# A helical minibinder for a bacterial ArsR-type protein

The starting design was an 81-residue, three-helix minibinder, modelled against a bacterial HTH arsR-type domain-containing protein. It lay mainly along the target's C-terminal helical stretch. Every binding effect described here, like every structure, was computed rather than measured.

Target: MDERIFQMHAEVCKSLASPVRLKILNSLRQGEKSVEEMARLLGLPKANLSQHLSILRQRRIVAARREGLNVYYKCANQKMFKACEILREVLMEQLAEGGRLGKWIDKREK

Starting design: PSPARQVLELIVEAMRETNELEGGAYDRYYREFFRIYNDYEDQLDEVLDGGDEDRIQRFLEEQVDKFEDLRDRVRRALRRQ

Predicted starting complex, target first:
Amino acid sequence: MDERIFQMHAEVCKSLASPVRLKILNSLRQGEKSVEEMARLLGLPKANLSQHLSILRQRRIVAARREGLNVYYKCANQKMFKACEILREVLMEQLAEGGRLGKWIDKREK
Amino acid sequence: PSPARQVLELIVEAMRETNELEGGAYDRYYREFFRIYNDYEDQLDEVLDGGDEDRIQRFLEEQVDKFEDLRDRVRRALRRQ
Repeated sequence: MDERIFQMHAEVCKSLASPVRLKILNSLRQGEKSVEEMARLLGLPKANLSQHLSILRQRRIVAARREGLNVYYKCANQKMFKACEILREVLMEQLAEGGRLGKWIDKREK
Repeated sequence: PSPARQVLELIVEAMRETNELEGGAYDRYYREFFRIYNDYEDQLDEVLDGGDEDRIQRFLEEQVDKFEDLRDRVRRALRRQ
């Protein structure tokens, strides 16, 4: 089981290895959205958006439901939002300390 | 801490705390955080490369004020949740 869980973890990370798919997931933070609504919010053609949603759905990161003529997507598990937020926090910490201002401080405060 | 270190700390704090907001408040403050951050980042290289210590000090103090105000507003929104 130990090896299997790491393989499963890697597959989730592959599904999220796209700026577009990360933006899609973030757009669902407040609740489900239709494909048309997400396309407007993200400035993407519906066909392109649908391809990304298919990737996320195959890995069960998002779930779809149909209501009349509309298809709505939601994140399958809200813990996914927190995981992505923590990664962005790590990136901001790295940019703060390793960016231009951090380097400027290091040169002057020694 | 120096204004430069305060800016770095406030950037991290504001992002971290914005991530704890729910609903529309999250969306509003997320957009505002990146508006302020992008404006700061767009000016940073020119200000630091200019080498004028007074200009650098004033710029950094201005950024402290902006990020501190944002963080404080985010904290107030968090208390209302």

The binder's first helix ran from target I105 past A96 to E85. Its second helix touched target N26, R29 and Q30, covered M92 and formed salt bridges with R100, while its third packed against target W104. Each variant carried two binder mutations and was compared with the baseline, the best design up to that point.

## L8->V/E20->Q

L8 packed against target A96, L101 and I105, and E20 paired with target K82 while lying near the like-charged E89. Engineered into the starting design, L8->V/E20->Q tightened predicted binding and gave a new baseline. V8 exchanged I105 for target E97, binder I11 gained target A96, and Q20 made no steady contact. Closer packing or relief of repulsion may have outweighed the lost salt bridge.

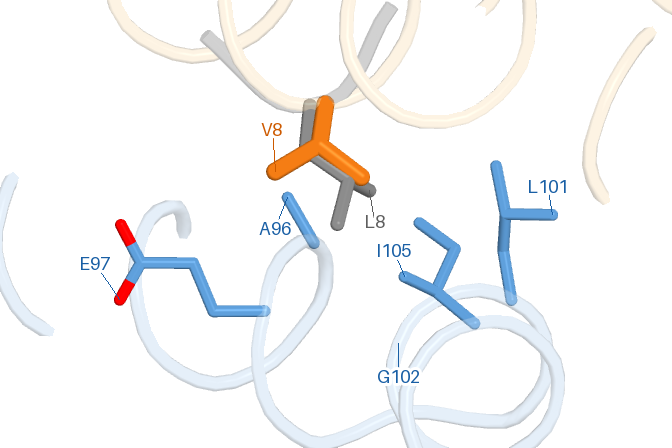
L8->V near target A96, E97, L101 and I105, with the old side chain gray, the new one orange and target residues blue. Here and below, any dashes link polar atoms that lie close in one sampled model; the description keeps to bonds found in a majority of the models.

## A4->R/I56->V

A4 sat against target L101, W104 and I105, and I56 against W104. With A4->R/I56->V swapped in, the design ended up a far weaker binder in prediction. No reliable pose emerged. Arginine may have crowded a hydrophobic site, or valine left the tryptophan less covered.

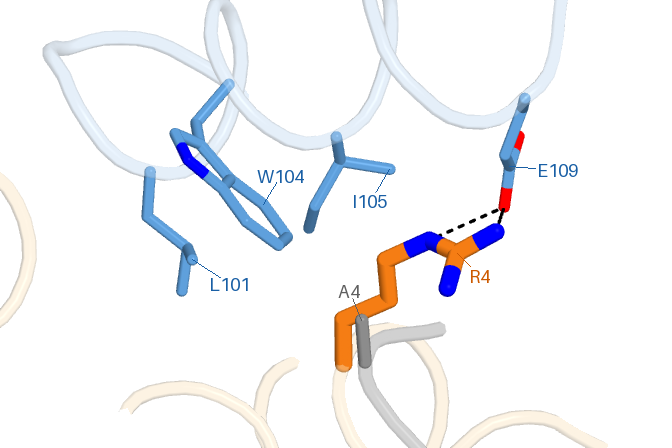
A4->R beside target L101, W104, I105 and E109.

## A4->Q/L48->K

A4 and L48 both touched target W104, and L48 also lay against target R100. The computed verdict on A4->Q/L48->K was strongly detrimental. The complex could not be modelled confidently, but both replacements brought polarity to a nonpolar patch, and lysine risked repelling R100.

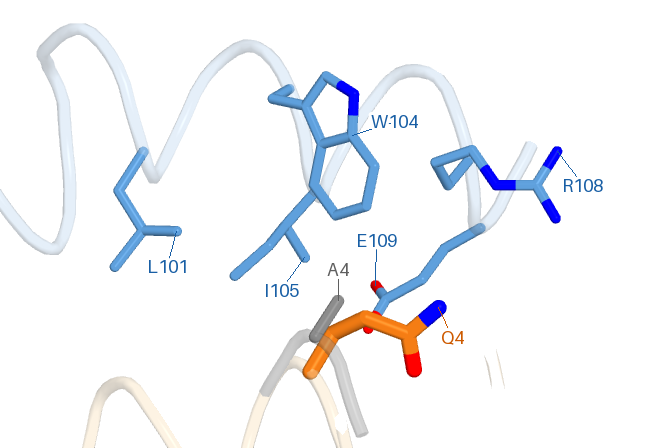
A4->Q with target L101, W104, I105, R108 and E109.

## A4->L/Y30->R

A4 occupied the patch around target W104, whereas Y30 only grazed target N26 and R88. Where A4->L/Y30->R was made, predicted affinity fell steeply. The binding mode became uncertain. Leucine is nonpolar, so any fault at position 4 probably lay in size, though the new arginine might also have repelled R88.

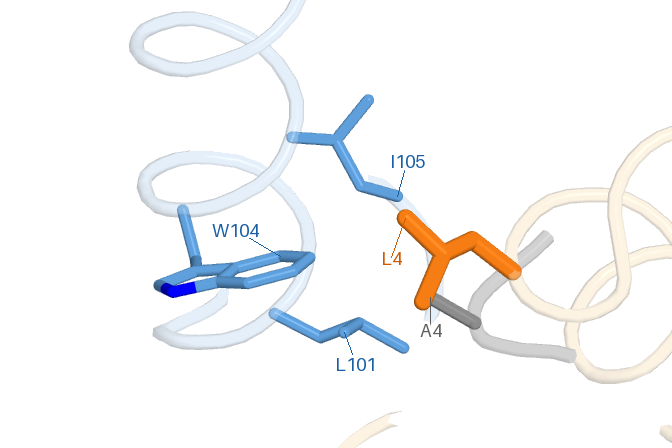
A4->L next to target L101, W104 and I105.

## Y30->W/L48->V

Y30 brushed target N26 and R88, and L48 rested on target R100 and W104. Built into the baseline, Y30->W/L48->V greatly loosened modelled binding. Without a dependable pose, either tryptophan's bulk or valine's short reach remained a possible cause.

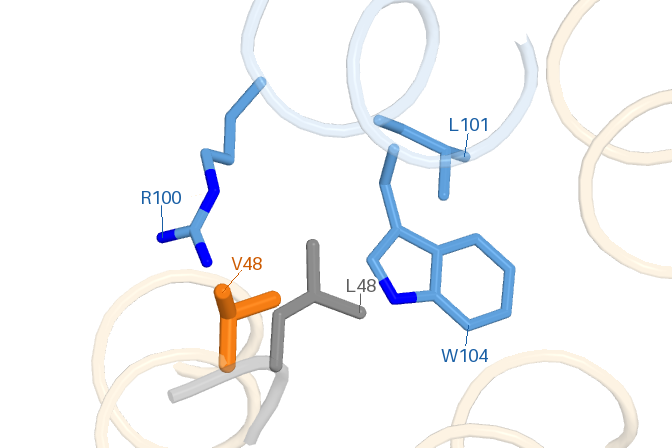
L48->V, laid onto the earlier design's pose, with target R100, L101 and W104.

## G23->K/L48->F

The backbone of loop residue G23 hydrogen-bonded to target Q30, while L48 packed on target R100 and W104. Swapping in G23->K/L48->F produced a much weaker predicted binder. K23 kept the hydrogen bond and F48 added target L101, which binder Y40 lost. The contacts explained little, although the loop may have needed glycine's flexibility.

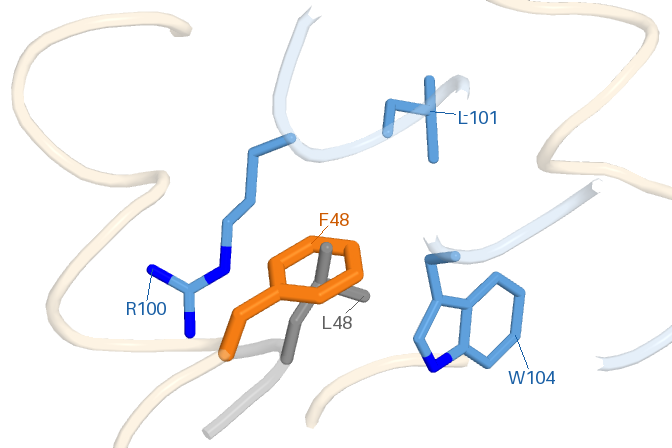
L48->F against target R100, L101 and W104.

## F33->L/L48->W

F33 covered target M92, and L48 spanned target R100 and W104. The F33->L/L48->W variant was predicted to be severely detrimental, and it had no trustworthy pose. Leucine may have underfilled the space over M92, or tryptophan overfilled position 48.

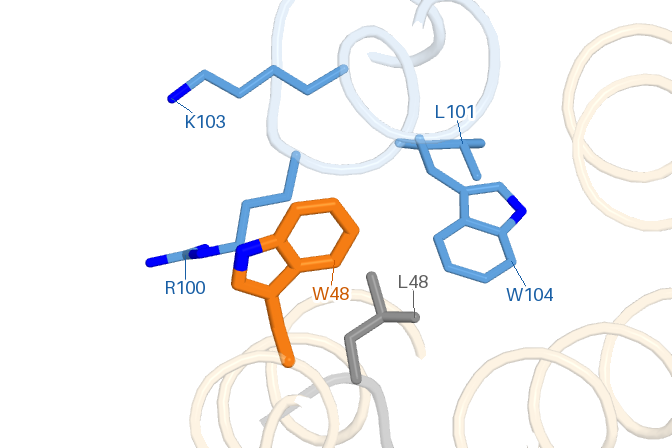
L48->W among target R100, L101, K103 and W104.

## V12->I/F33->Y

V12 touched target E93, and F33 touched target M92. Where V12->I/F33->Y was introduced, predicted affinity climbed, and both mutations entered the baseline. I12 reached target A96 and E97 as well as E93, while Y33 stayed on M92. Isoleucine's extra carbon plausibly filled a gap, although tyrosine may also have contributed.

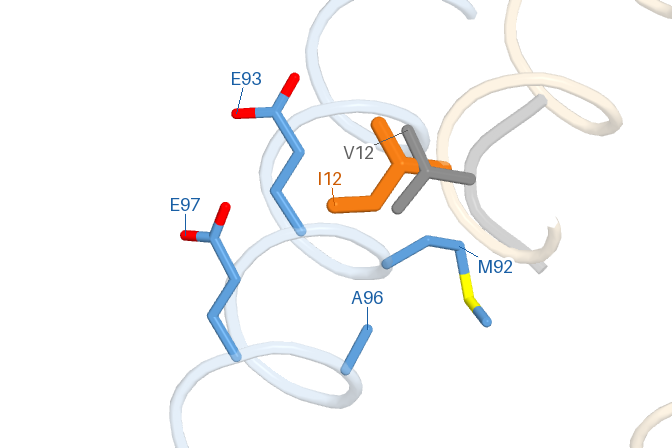
V12->I alongside target M92, E93, A96 and E97.

## V8->I/Y33->F

V8 lay on target A96, E97 and L101, and Y33 on target M92. Engineered into the baseline, V8->I/Y33->F loosened predicted binding. Both positions kept their partners, but binder A4 picked up target L101 and binder M15 lost target E89. The larger isoleucine may have nudged the first helix, or the tyrosine hydroxyl may have mattered.

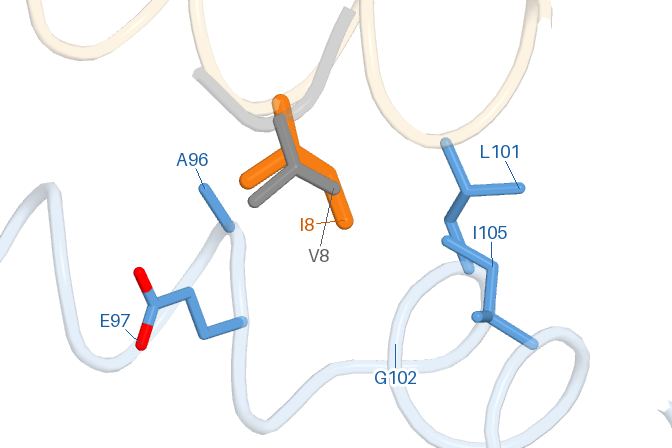
V8->I near target A96, E97, L101 and I105.

## R16->F/Y37->N

R16 packed on target E89 and formed a salt bridge with E93, while Y37 covered target M92. With R16->F/Y37->N swapped in, the design was expected to bind far more weakly. Its placement was unreliable, perhaps because it had given up both a complementary charge and an aromatic contact.

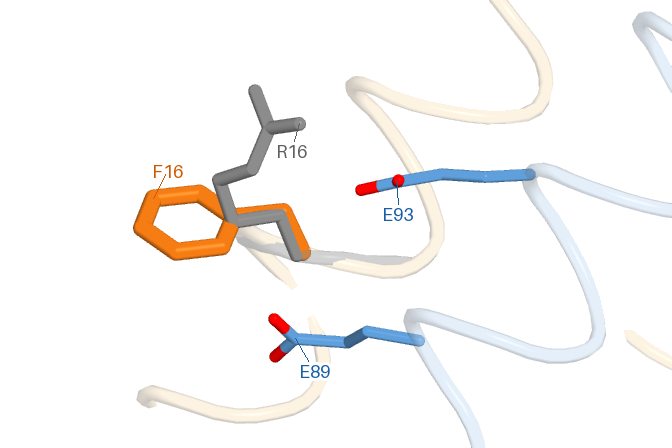
R16->F, laid onto the earlier design's pose, beside target E89 and E93.

## Y33->I/F34->W

Y33 and F34 both packed against target M92. The computed verdict on Y33->I/F34->W was heavily detrimental. I33 had no steady contact, whereas W34 kept M92 and, like binder Y37, reached target L95. Hydrogen bonds from binder N19 to target R29 and from binder Y26 to target N26 disappeared, suggesting that repacking had shifted the binder.

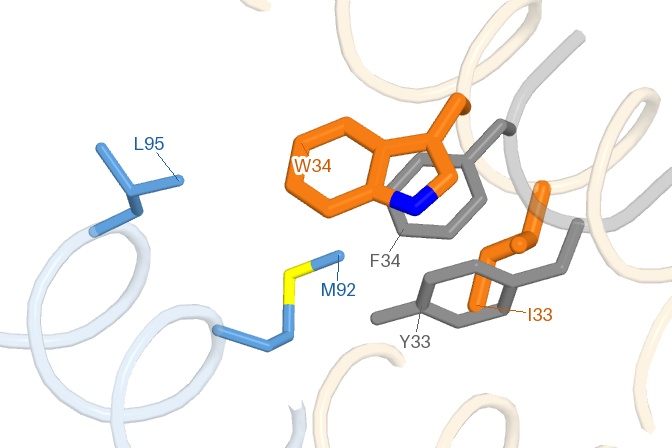
Y33->I and F34->W with target M92 and L95.

## L44->G/L60->V

L44 contacted target R100 and L101, and L60 contacted target L101 and W104. Where L44->G/L60->V was made, modelled affinity dropped sharply, with no convincing pose. Both mutations removed hydrophobic bulk that probably enclosed L101, and glycine may also have destabilized the second helix.

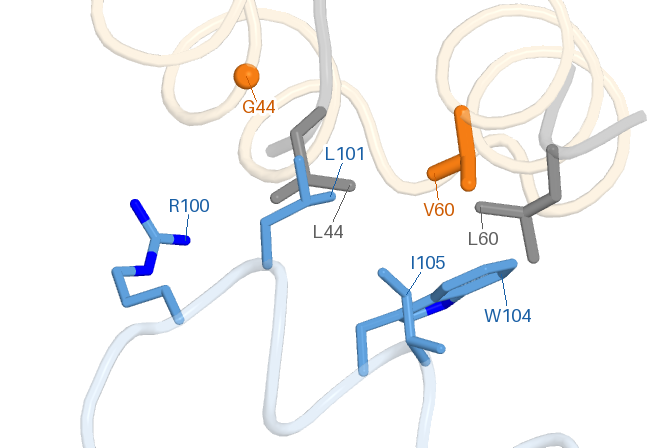
L44->G and L60->V around target R100, L101, W104 and I105.

## Y37->F/L48->V

Y37 rested on target M92, and L48 on target R100 and W104. Introduced into the baseline, Y37->F/L48->V greatly loosened predicted binding. F37 kept M92 and added target L95, but V48 made no steady contact. Valine's short reach was the likelier cause, though neither mutation was tested alone.

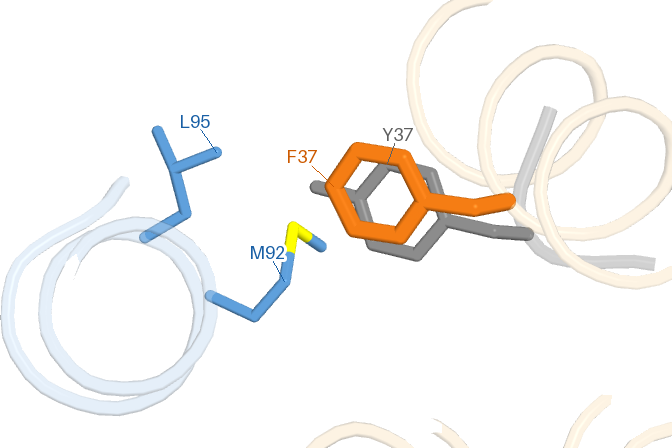
Y37->F beside target M92 and L95.

## I11->Y/G23->Y

I11 packed on target A96, while G23 only skimmed target R29 and Q30. Swapping in I11->Y/G23->Y left a far weaker binder in the prediction. The complex was too uncertain to interpret, but a large ring might have crowded either A96 or the loop.

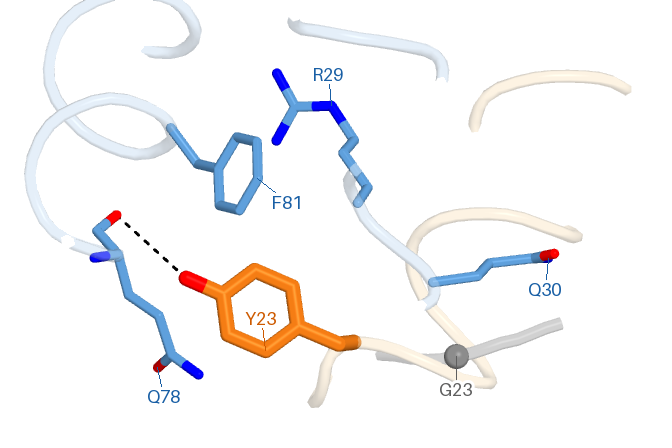
G23->Y near target R29, Q30, Q78 and F81.

## R5->E/E53->K

R5 packed on target I105 and paired with target E109, while E53 paired with target R108. The R5->E/E53->K variant was computed to be detrimental. E5 retained I105 but faced E109 with a like charge, and K53 had no steady partner. The loss of both salt bridges probably explained the decline.

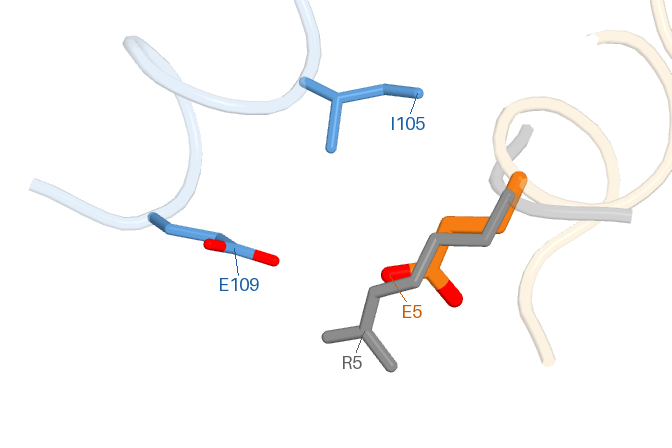
R5->E with target I105 and E109.

## A4->W/G24->N

A4 touched target W104 and I105, and the backbone of G24 hydrogen-bonded to target Q30. Where A4->W/G24->N was made, predicted affinity fell steeply. W4 added target R108, while N24 merely grazed Q30, leaving the hydrogen bond to binder G23. Binder V8 lost target E97 and binder Y40 lost target L101, as though tryptophan had wedged the surfaces apart.

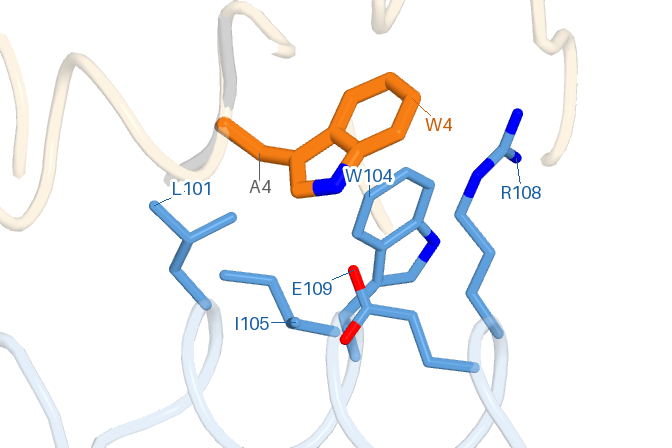
A4->W against target L101, W104, I105, R108 and E109.

## V8->I/Y30->N

V8 packed on target A96, E97 and L101, while Y30 lightly touched target N26 and R88. Engineered into the baseline, V8->I/Y30->N loosened modelled binding. I8 lost E97, N30 made no steady contact, and binder Y26 switched its hydrogen bond from N26 to R88. Both V8->I variants had now declined, suggesting, without isolating the effect, that valine fitted better.

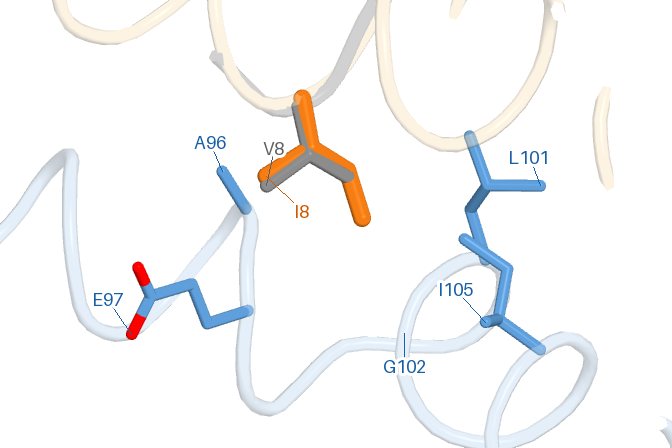
V8->I with target A96, E97, L101 and I105.

## T18->I/N38->Y

Neither T18 nor N38 made steady contact with the target. With T18->I/N38->Y swapped in, the design ended up a stronger predicted binder and became the baseline. The new residues also lacked steady contacts, but target R88 gained packing from binder M15 and hydrogen bonds from binder Y26 and Y30. The effect was presumably indirect, perhaps through packing within the binder.

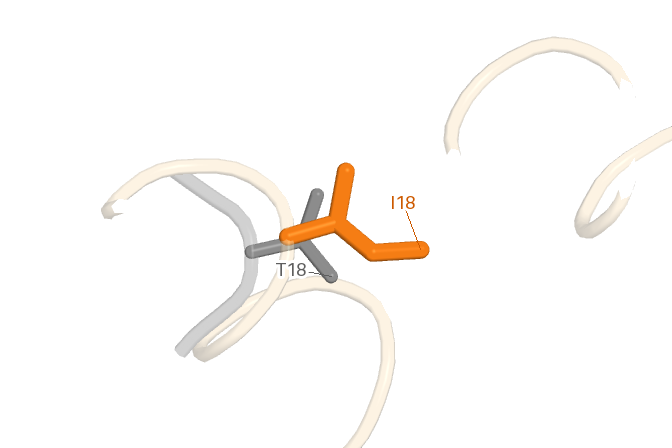
T18->I, with no target residue close enough to be drawn.

## The resulting design

The best design carried L8->V/V12->I/T18->I/E20->Q/F33->Y/N38->Y. It was predicted to bind far better than the starting design, with a confidently modelled interface.

Final design: PSPARQVVELIIEAMREINQLEGGAYDRYYREYFRIYYDYEDQLDEVLDGGDEDRIQRFLEEQVDKFEDLRDRVRRALRRQ

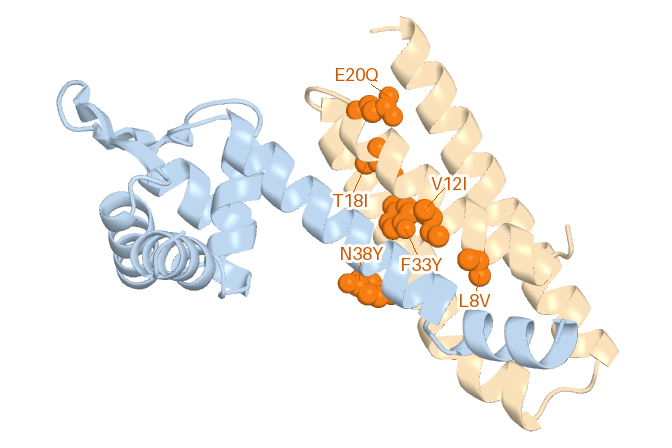
The whole final complex, with the target pale blue, the binder pale orange and side chains that differ from the start as orange spheres.

## What the target wants from a binder

Because mutations came in pairs, preferences at single positions remained inferences. Around target L101, W104 and I105, the predictions favored closely fitted nonpolar residues: alanine at binder position 4, leucine at 44, 48 and 60, and isoleucine at 56. Along target E93, A96 and E97, they favored binder V8, I11 and I12, and over target M92, the aromatic rings of binder Y33, F34 and Y37.

The favored polar contacts were complementary. Binder R5 and R16 met target E109 and E93, while binder D45, D49 and E53 met target R100 and R108. Binder Y26 and Y30 hydrogen-bonded to target R88, binder N19 to target R29, E85 and E89, and neutral Q20 replaced an acid near E89.

On the binder, the predictions argued against enlarging A4, replacing L48 or the glycines at 23 and 24, shrinking the residues that covered target L101 and M92, or reversing paired charges. They favored fit over bulk, since larger side chains often added contacts while predicted binding weakened.